Designing a minibinder for a CDGSH-type iron-binding zinc finger protein

The target was an iron-binding zinc finger CDGSH type domain-containing protein from Gemmatimonadetes, possibly just one domain of it.

Target sequence: MTANGCIVHCGGDGPLLVRSPLRVRTAGAEDGIAKPKAALCRCGKSANKPFCDGAHRDIEFRAAGPIDTSRATSESESESEAAAPSGEEAGEAVVTAHANGPLHFDGVVEISGEGHEGSARFRQPWLCRCGASSNKPFCDGSHKEIGFEAEGL

Starting binder sequence: LTKEELKELKEFAEWAMKNVYKMDIMEMISIIEYYGYDKNDERMEEFNKKLRKAKGISPSSPEGKKLIKEFKELLKELIKELDEELKKLQ

Here is the predicted structure of the unmutated complex.
Amino acid sequence: MTANGCIVHCGGDGPLLVRSPLRVRTAGAEDGIAKPKAALCRCGKSANKPFCDGAHRDIEFRAAGPIDTSRATSESESESEAAAPSGEEAGEAVVTAHANGPLHFDGVVEISGEGHEGSARFRQPWLCRCGASSNKPFCDGSHKEIGFEAEGL
Amino acid sequence: LTKEELKELKEFAEWAMKNVYKMDIMEMISIIEYYGYDKNDERMEEFNKKLRKAKGISPSSPEGKKLIKEFKELLKELIKELDEELKKLQ
């Protein structure tokens, strides 16, 4: 893998699987929790947000389907910007769980999913964790409409 | 799964084994959910349900230490299974 890439796989009807090193910034951990990989809640119901706790199974969460690539970055643009080292550790993505809102990924993120051919790259994506987006995995503002409540920064 | 993906999954399980002494129960749940499981995987489903009922139990308590031991055994089994899959690709 390239040292500067963040890799996210949308595991069908389950969490976001971050397949590359990351720091997760959230309430009580503003410097971030370092992990080599993580399963992040996107169903809205984990009791251990932002991390998955299996609650998606209880509510029969659905998120399978194609990923909207209309805002994907070009190969040359993403390669150029992905080469710049980020702050604390080169190649480590910084993910911020925003209070009552989505996950923000700092940098270029390669996103793939079950039932989707290939992958696409996105710069600074905002990914849904409330379960209600009509454009999963991306945030579309639905968290405000459903009154999503979750600790974060 | 490709050979490289299997190696990465094995390395993550090895990392978890090495770091379990720092983990609370919820971290163990999240790692199991990273690997995933379907409803026919009785081992994973039953253990994850047990962990989810044990939220708030200190890892240093007798109950917590038992769960840690069980989690370690699960990781050992997972590593063995991943090694067997890697051998099939040799």
């Amino acid at each position: 893998m390239t040292a500067n890439g963040c890799i996210v796989h949308c595991g069908g009807d389950g969490p976001l699987l971050v397949r590359s090193p990351l720091r997760v910034r959230t309430a009580g951990a503003e410097d971030g929790i370092a992990k080599p990989k993580a399963a992040l809640c996107r169903c809205g119901k984990s009791a251990n947000k932002p991390f998955c706790d299996g609650a998606h199974r209880d509510i029969e969460f659905r998120a399978a389907g194609p990923i909207d690539t209309s805002r994907a970055t070009s190969e040359s643009e993403s390669e150029s910007e992905a080469a710049a080292p980020s702050g604390e550790e080169a190649g480590e993505a910084v993910v911020t769980a925003h209070a009552n809102g989505p996950l923000h990924f700092d940098g270029v993120v390669e996103i793939s999913g079950e039932g989707h051919e290939g992958s696409a790259r996105f710069r600074q994506p905002w990914l849904c964790r409330c379960g209600a987006s009509s454009n999963k995995p991306f945030c579309d503002g639905s968290h405000k409409e459903i009154g999503f409540e979750a600790e974060g920064l | 799964l490709t050979k490289e993906e299997l190696k990465e999954l094995k390395e993550f399980a090895e990392w978890a084994m090495k770091n379990v002494y720092k983990m609370d129960i919820m971290e163990m749940i999240s790692i199991i959910e990273y690997y995933g499981y379907d409803k026919n995987d009785e081992r994973m489903e039953e253990f994850n349900k047990k962990l989810r009922k044990a939220k708030g139990i200190s890892p240093s308590s007798p109950e917590g230490k038992k769960l840690i031991k069980e989690f370690k055994e699960l990781l050992k089994e997972l590593i063995k299974e991943l090694d067997e899959e890697l051998k099939k690709l040799q």

Every structure and outcome here is a computed prediction, and none comes from a binding experiment.

Step 1. The swaps I29V and K55V, made together on the starting design, weakened the modelled interaction. In the binder's second helix, Val29 still rested against the target's Asp53, as isoleucine had. The binder's loop residue Lys55 had only grazed the target's Ala47, and valine made no lasting contact. Nearby, the binder's Tyr37 stopped packing on the target's Arg57 and moved toward Gly11 and Pro15, while the backbone of the binder's Gly36 gained a hydrogen bond to that arginine. The rearrangement may have been the cost, but neither swap could be singled out. The starting design remained the template.

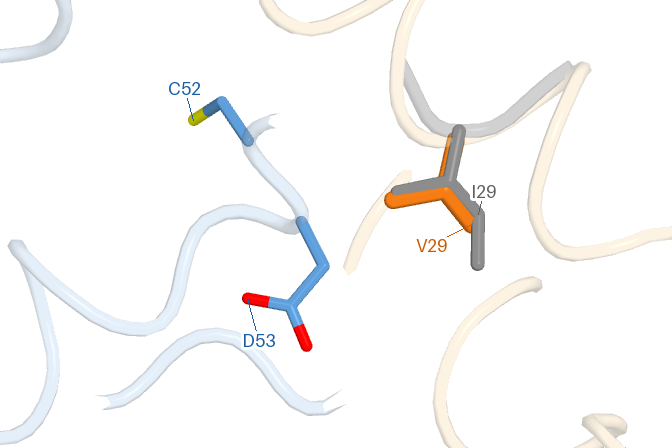
The I29V swap beside the target's Cys52 and Asp53, with the old side chain in gray, the new one in orange and target residues in blue. These views use one predicted model apiece and draw its polar contacts as dashes; a bond that most other predictions lack is treated as absent in the text.

Step 2. Pairing E33Y with Y37I was predicted to destabilize the complex. Glu33, in the binder's second helix, had packed on the target's Cys52 and Gly54 and formed a salt bridge with Arg57. Tyrosine spread farther, reaching the target's Asp53 and His56, but had no charge to offer the arginine. In the following binder loop, Ile37 lost the packing and backbone hydrogen bond that Tyr37 had made with Arg57. The binder's Glu45 picked up a salt bridge to it, apparently too little compensation, and both swaps were dropped.

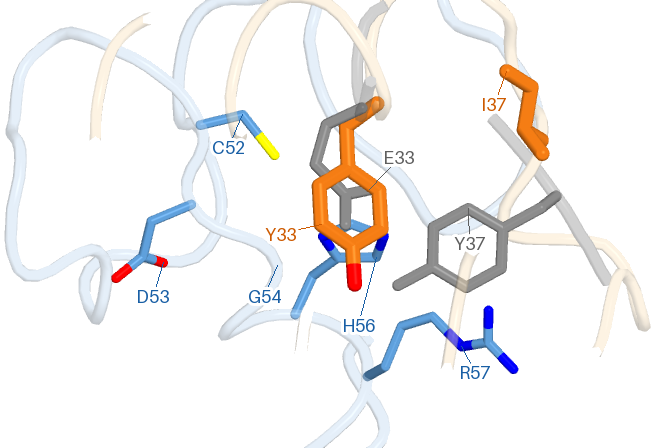
E33Y and Y37I with the target's Cys52, Asp53, Gly54, His56 and Arg57.

Step 3. With W15V and Y37R, the modelled interaction became far weaker. No reliable bound arrangement emerged, so only the old contacts offered clues. Trp15, in the binder's first helix, had lain against the target's Pro36, and valine is a much smaller, non-aromatic substitute. The other swap put a positive charge where the binder's Tyr37 had met the target's positive Arg57. Either could have hurt, and the template stayed as it was.

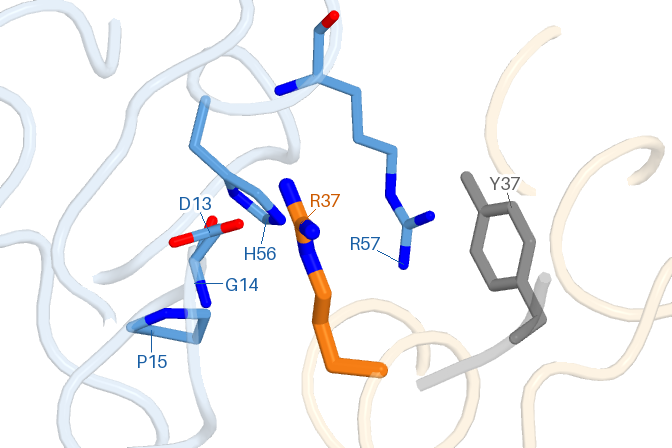
Y37R, laid onto the earlier design's pose, near the target's Pro15, His56 and Arg57.

Step 4. The combination of F12A and E27L was predicted to destabilize the complex severely. Again the model could not place the binder with confidence. Phe12, in the binder's first helix, had covered the target's Pro36 and Lys37, and alanine has no ring to do that with. Glu27, in the second helix, had formed a salt bridge with the target's Lys35, which neutral leucine cannot make. The two likely losses could not be separated, and neither swap was kept.

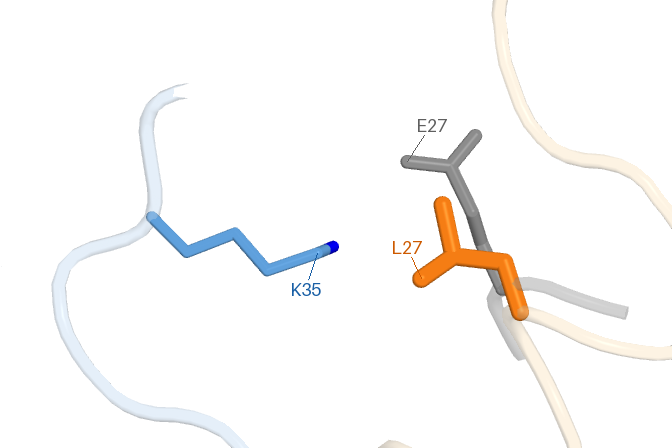
E27L and the target's Lys35.

Step 5. F12L and E33K together left the modelled interaction much weaker. There was no trustworthy complex to inspect. Leucine kept binder position 12 hydrophobic but gave up the flat ring that had lain on the target's Pro36 and Lys37. Lysine at binder position 33 reversed the charge facing the target's Arg57, plausibly turning attraction into repulsion. The pair was discarded.

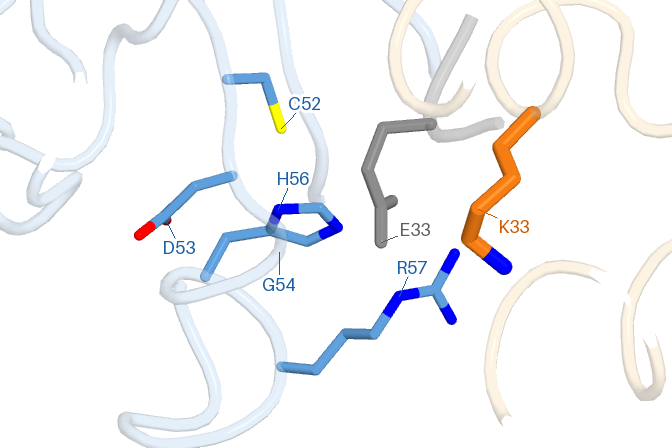
E33K, laid onto the earlier design's pose, with the target's stretch from Cys52 to Arg57.

Step 6. On its own, E27A was predicted to destabilize the complex. The binder's salt bridge to the target's Lys35 disappeared, and the short alanine only brushed the target's Asn48. The binder's Met26 gained packing on the target's Ala47 and Asp53, but the binder's Tyr37 let go of Arg57 and touched Gly11 instead. This suggested that the charge pair mattered, perhaps partly by keeping the binder aligned. Glu27 stayed in the template.

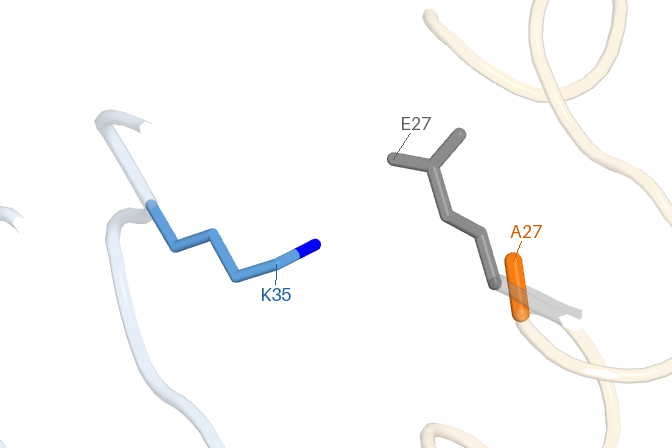
E27A opposite the target's Lys35.

Step 7. The single swap S30N strengthened the modelled interaction. Ser30, in the binder's second helix, had hardly reached the target's Ala39, Phe51 and Cys52. Asparagine packed on Ala39 and Phe51 and hydrogen-bonded to the backbone of Ala39 and Cys52. Its longer side chain ends in an amide that can both donate and accept hydrogen bonds, which probably suited the exposed backbone of this strand and loop. The binder's Tyr34 lost its contact with the target's Ala39, evidently an affordable trade. This variant became the template.

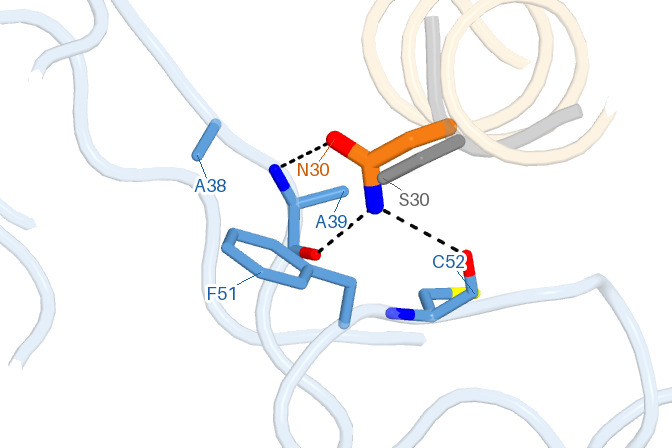
S30N among the target's Ala38, Ala39, Phe51 and Cys52.

Step 8. Adding I29V and Y34F was predicted to stabilize the complex. The binder's Val29 kept the contact with the target's Asp53. One helical turn or so along, Phe34 held on to the target's Leu17, Lys37 and Ala38 and also reached Arg19. The binder's Met26 and Arg52 gained packing on the target's Asp53 and Gly54, respectively. A ring without a hydroxyl may sit more comfortably on this patch, where lysine and arginine offer their hydrocarbon stems. Since I29V had also been in the weaker pair of step 1, Y34F was a tempting explanation, but it was not isolated. Both swaps entered the template.

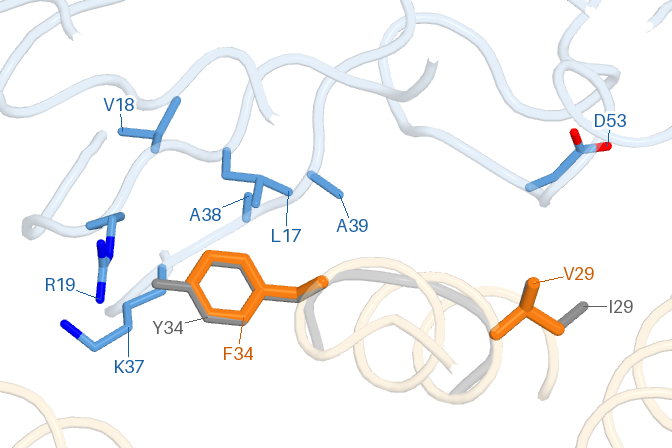
Y34F and I29V with the target's Leu17, Arg19, Lys37, Ala38 and Asp53.

Step 9. After F12Y and D24M, the modelled interaction was far weaker. The binder no longer settled into a dependable position. Tyrosine added a hydroxyl to the ring that had packed on the target's Pro36 and Lys37. Asp24, in a binder loop, had made no consistent contact with the target, so any harm from methionine might have come through the binder's own shape or charge. The contacts did not explain so large a drop, and the template was unchanged.

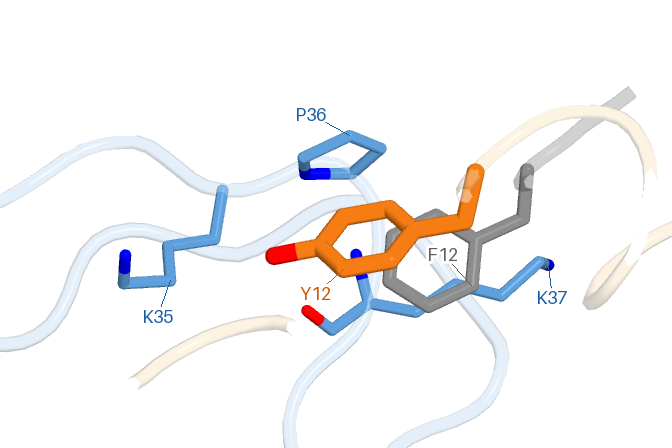
F12Y, laid onto the earlier design's pose, beside the target's Lys35, Pro36 and Lys37.

Step 10. G36Y alone was predicted to destabilize the complex greatly. Gly36, in the loop after the binder's second helix, had only skimmed the target's Arg57. Tyrosine packed on it, but the binder's Tyr37 lost its own packing and hydrogen bond there and shifted to the target's Gly11 and Pro15. The binder's Phe34 gained the target's Val18, while the binder's Lys55 lost a hydrogen bond to the backbone of the target's Ala47. Glycine permits backbone angles that other residues resist, so a bulky replacement may have distorted the loop. The swap was not kept.

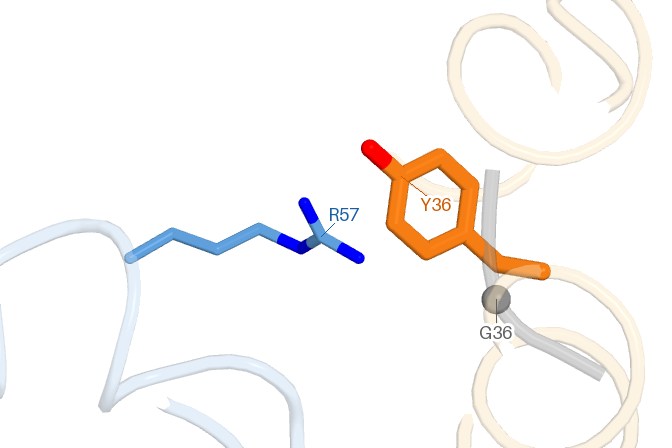
G36Y next to the target's Arg57.

Step 11. Combining M26Y with G36Y also made the modelled interaction much weaker. In the binder's second helix, flexible Met26 had touched the target's Asn48 and Asp53, whereas tyrosine reached only Asn48. The binder's Tyr36 made a hydrogen bond from its backbone to the target's Arg57, but Tyr37 again left that arginine, and the bond from the binder's Lys55 to the target's Ala47 again broke. G36Y had already caused a large drop by itself, so little could be concluded about M26Y. Neither was carried forward.

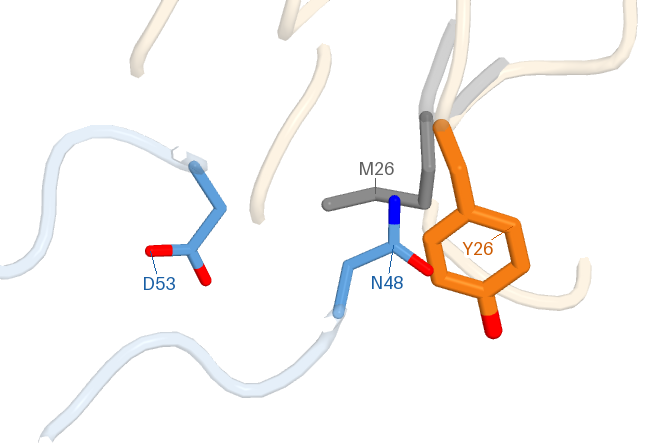
M26Y with the target's Asn48 and Asp53.

Step 12. The swap F34W was predicted to destabilize the complex. Tryptophan kept all of the binder phenylalanine's contacts, added the target's Ala39 and hydrogen-bonded to the backbone of Val18. Yet the binder's Tyr37 abandoned the target's Arg57 for His9 and Gly11, while the backbone of the binder's Gly36 bonded to the arginine. The larger ring may have improved its own surroundings at the neighbouring loop's expense. The template kept Phe34.

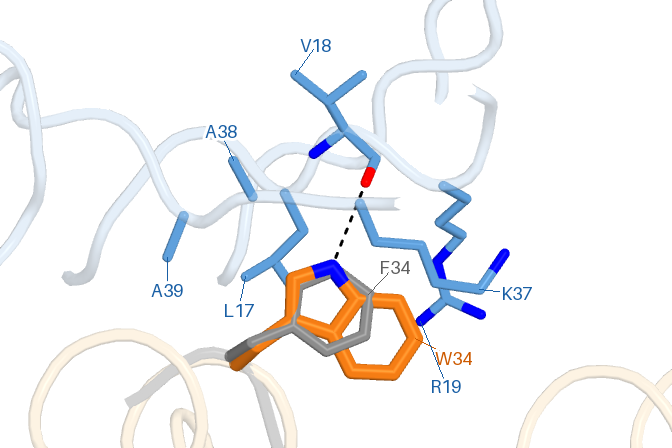
F34W against the target's Leu17, Val18, Arg19, Lys37, Ala38 and Ala39.

Step 13. Together, F12Y and G36Y sharply weakened the modelled interaction. The binder's Tyr12 still lay on the target's Pro36 and Lys37, and Tyr36 packed on Arg57. As in the earlier G36Y variants, the binder's Tyr37 was displaced from that arginine, here toward the target's Gly11, Pro15 and Leu17. The binder's Asn30 also lost its packing on the target's Phe51. The loop swap could have accounted for a drop this large, and the pair was set aside.

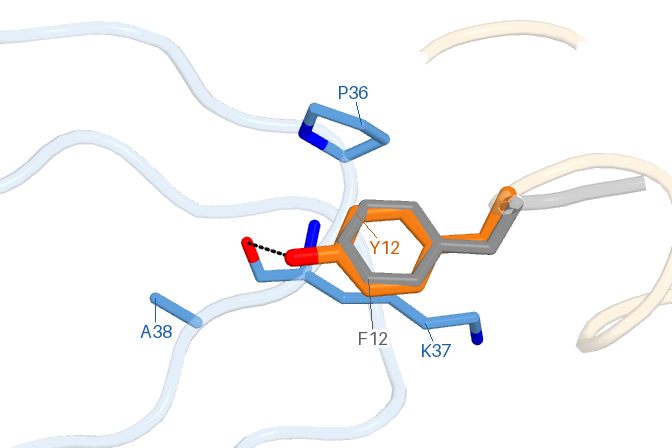
F12Y near the target's Pro36, Lys37 and Ala38.

Step 14. Tested by itself, F12Y was predicted to destabilize the complex. The binder's ring kept its packing on the target's Pro36 and Lys37 and even gained a hydrogen bond to the Lys37 backbone. Farther off, the binder's Tyr37 lost the target's Arg57, which paired with the binder's Glu45 instead. Satisfying the new hydroxyl may have nudged the binder out of register. The loss was smaller than in step 9, hinting that D24M had contributed there. Phe12 was retained.

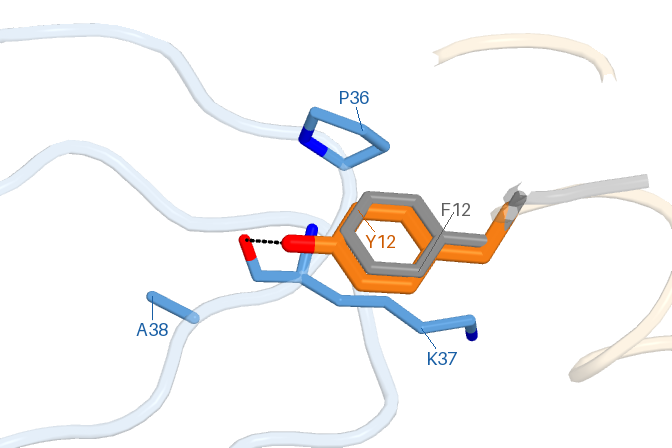
F12Y as a single swap, with the target's Pro36, Lys37 and Ala38.

Step 15. With Y37E, the modelled interaction got weaker. The binder's Tyr37 had packed on the target's Arg57 and hydrogen-bonded to it. Glutamate formed a salt bridge with that arginine, hydrogen-bonded to the target's His56 and touched Pro15 and Leu17, while the binder's Asp38 paired with the target's Arg19. These gains did not explain the result. Possibly an aromatic ring against the arginine was worth more than exposed charge pairs, which compete with water. The template was left alone.

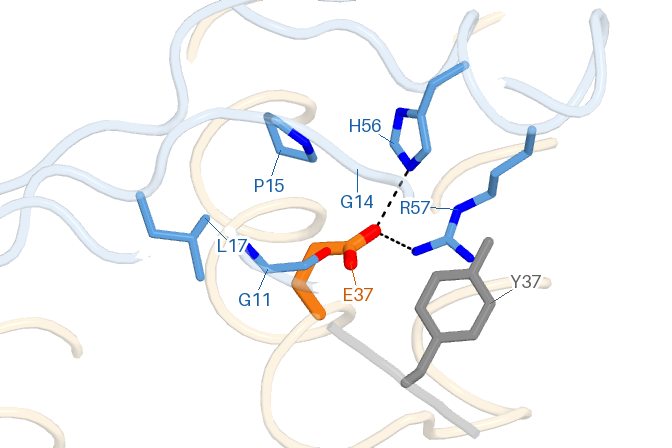
Y37E, with the old binder laid onto the new pose, near the target's Pro15, Leu17, His56 and Arg57.

The best design was the template from step 8, carrying I29V, S30N and Y34F. Its modelled interaction was far stronger than the starting design's, and its interface was predicted with confidence.

Final binder sequence: LTKEELKELKEFAEWAMKNVYKMDIMEMVNIIEFYGYDKNDERMEEFNKKLRKAKGISPSSPEGKKLIKEFKELLKELIKELDEELKKLQ

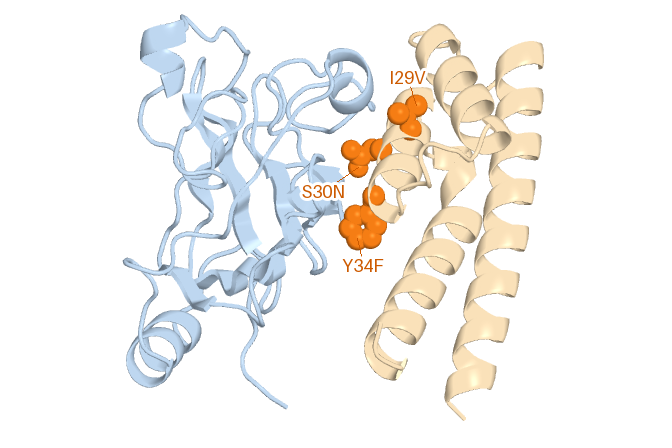
The whole final complex, with the target in pale blue, the binder in pale orange and the side chains that differ from the start as orange spheres.

The predictions favored a binder centred on its second helix. There, Asn30 bonded to the backbone of the target's Ala39 and Cys52, Phe34 covered the patch around the target's Leu17 and Lys37, and Met26 and Val29 supplied nonpolar packing on the target's Asp53. In the first helix, Phe12 and Trp15 laid rings on the target's Pro36. Complementary charges surrounded this core: the binder's Glu8, Glu27, Glu33 and Arg52 met the target's Lys37, Lys35, Arg57 and Asp58, respectively, though only Glu27 was tested alone. The binder's Lys55 added a hydrogen bond to the target's Ala47 backbone.

The predictions also favored glycine at binder position 36 and tyrosine at 37, with that ring resting on the target's Arg57. Every weaker variant that could be placed had lost this ring packing. The changes to avoid were bulk at binder position 36, a larger ring at 34, a hydroxyl at 12, loss of the acid at 27 and, less certainly, positive charges facing the target's Arg57. Extra contacts at a swapped residue repeatedly came with weaker predicted binding when the binder's Tyr37 lost its place.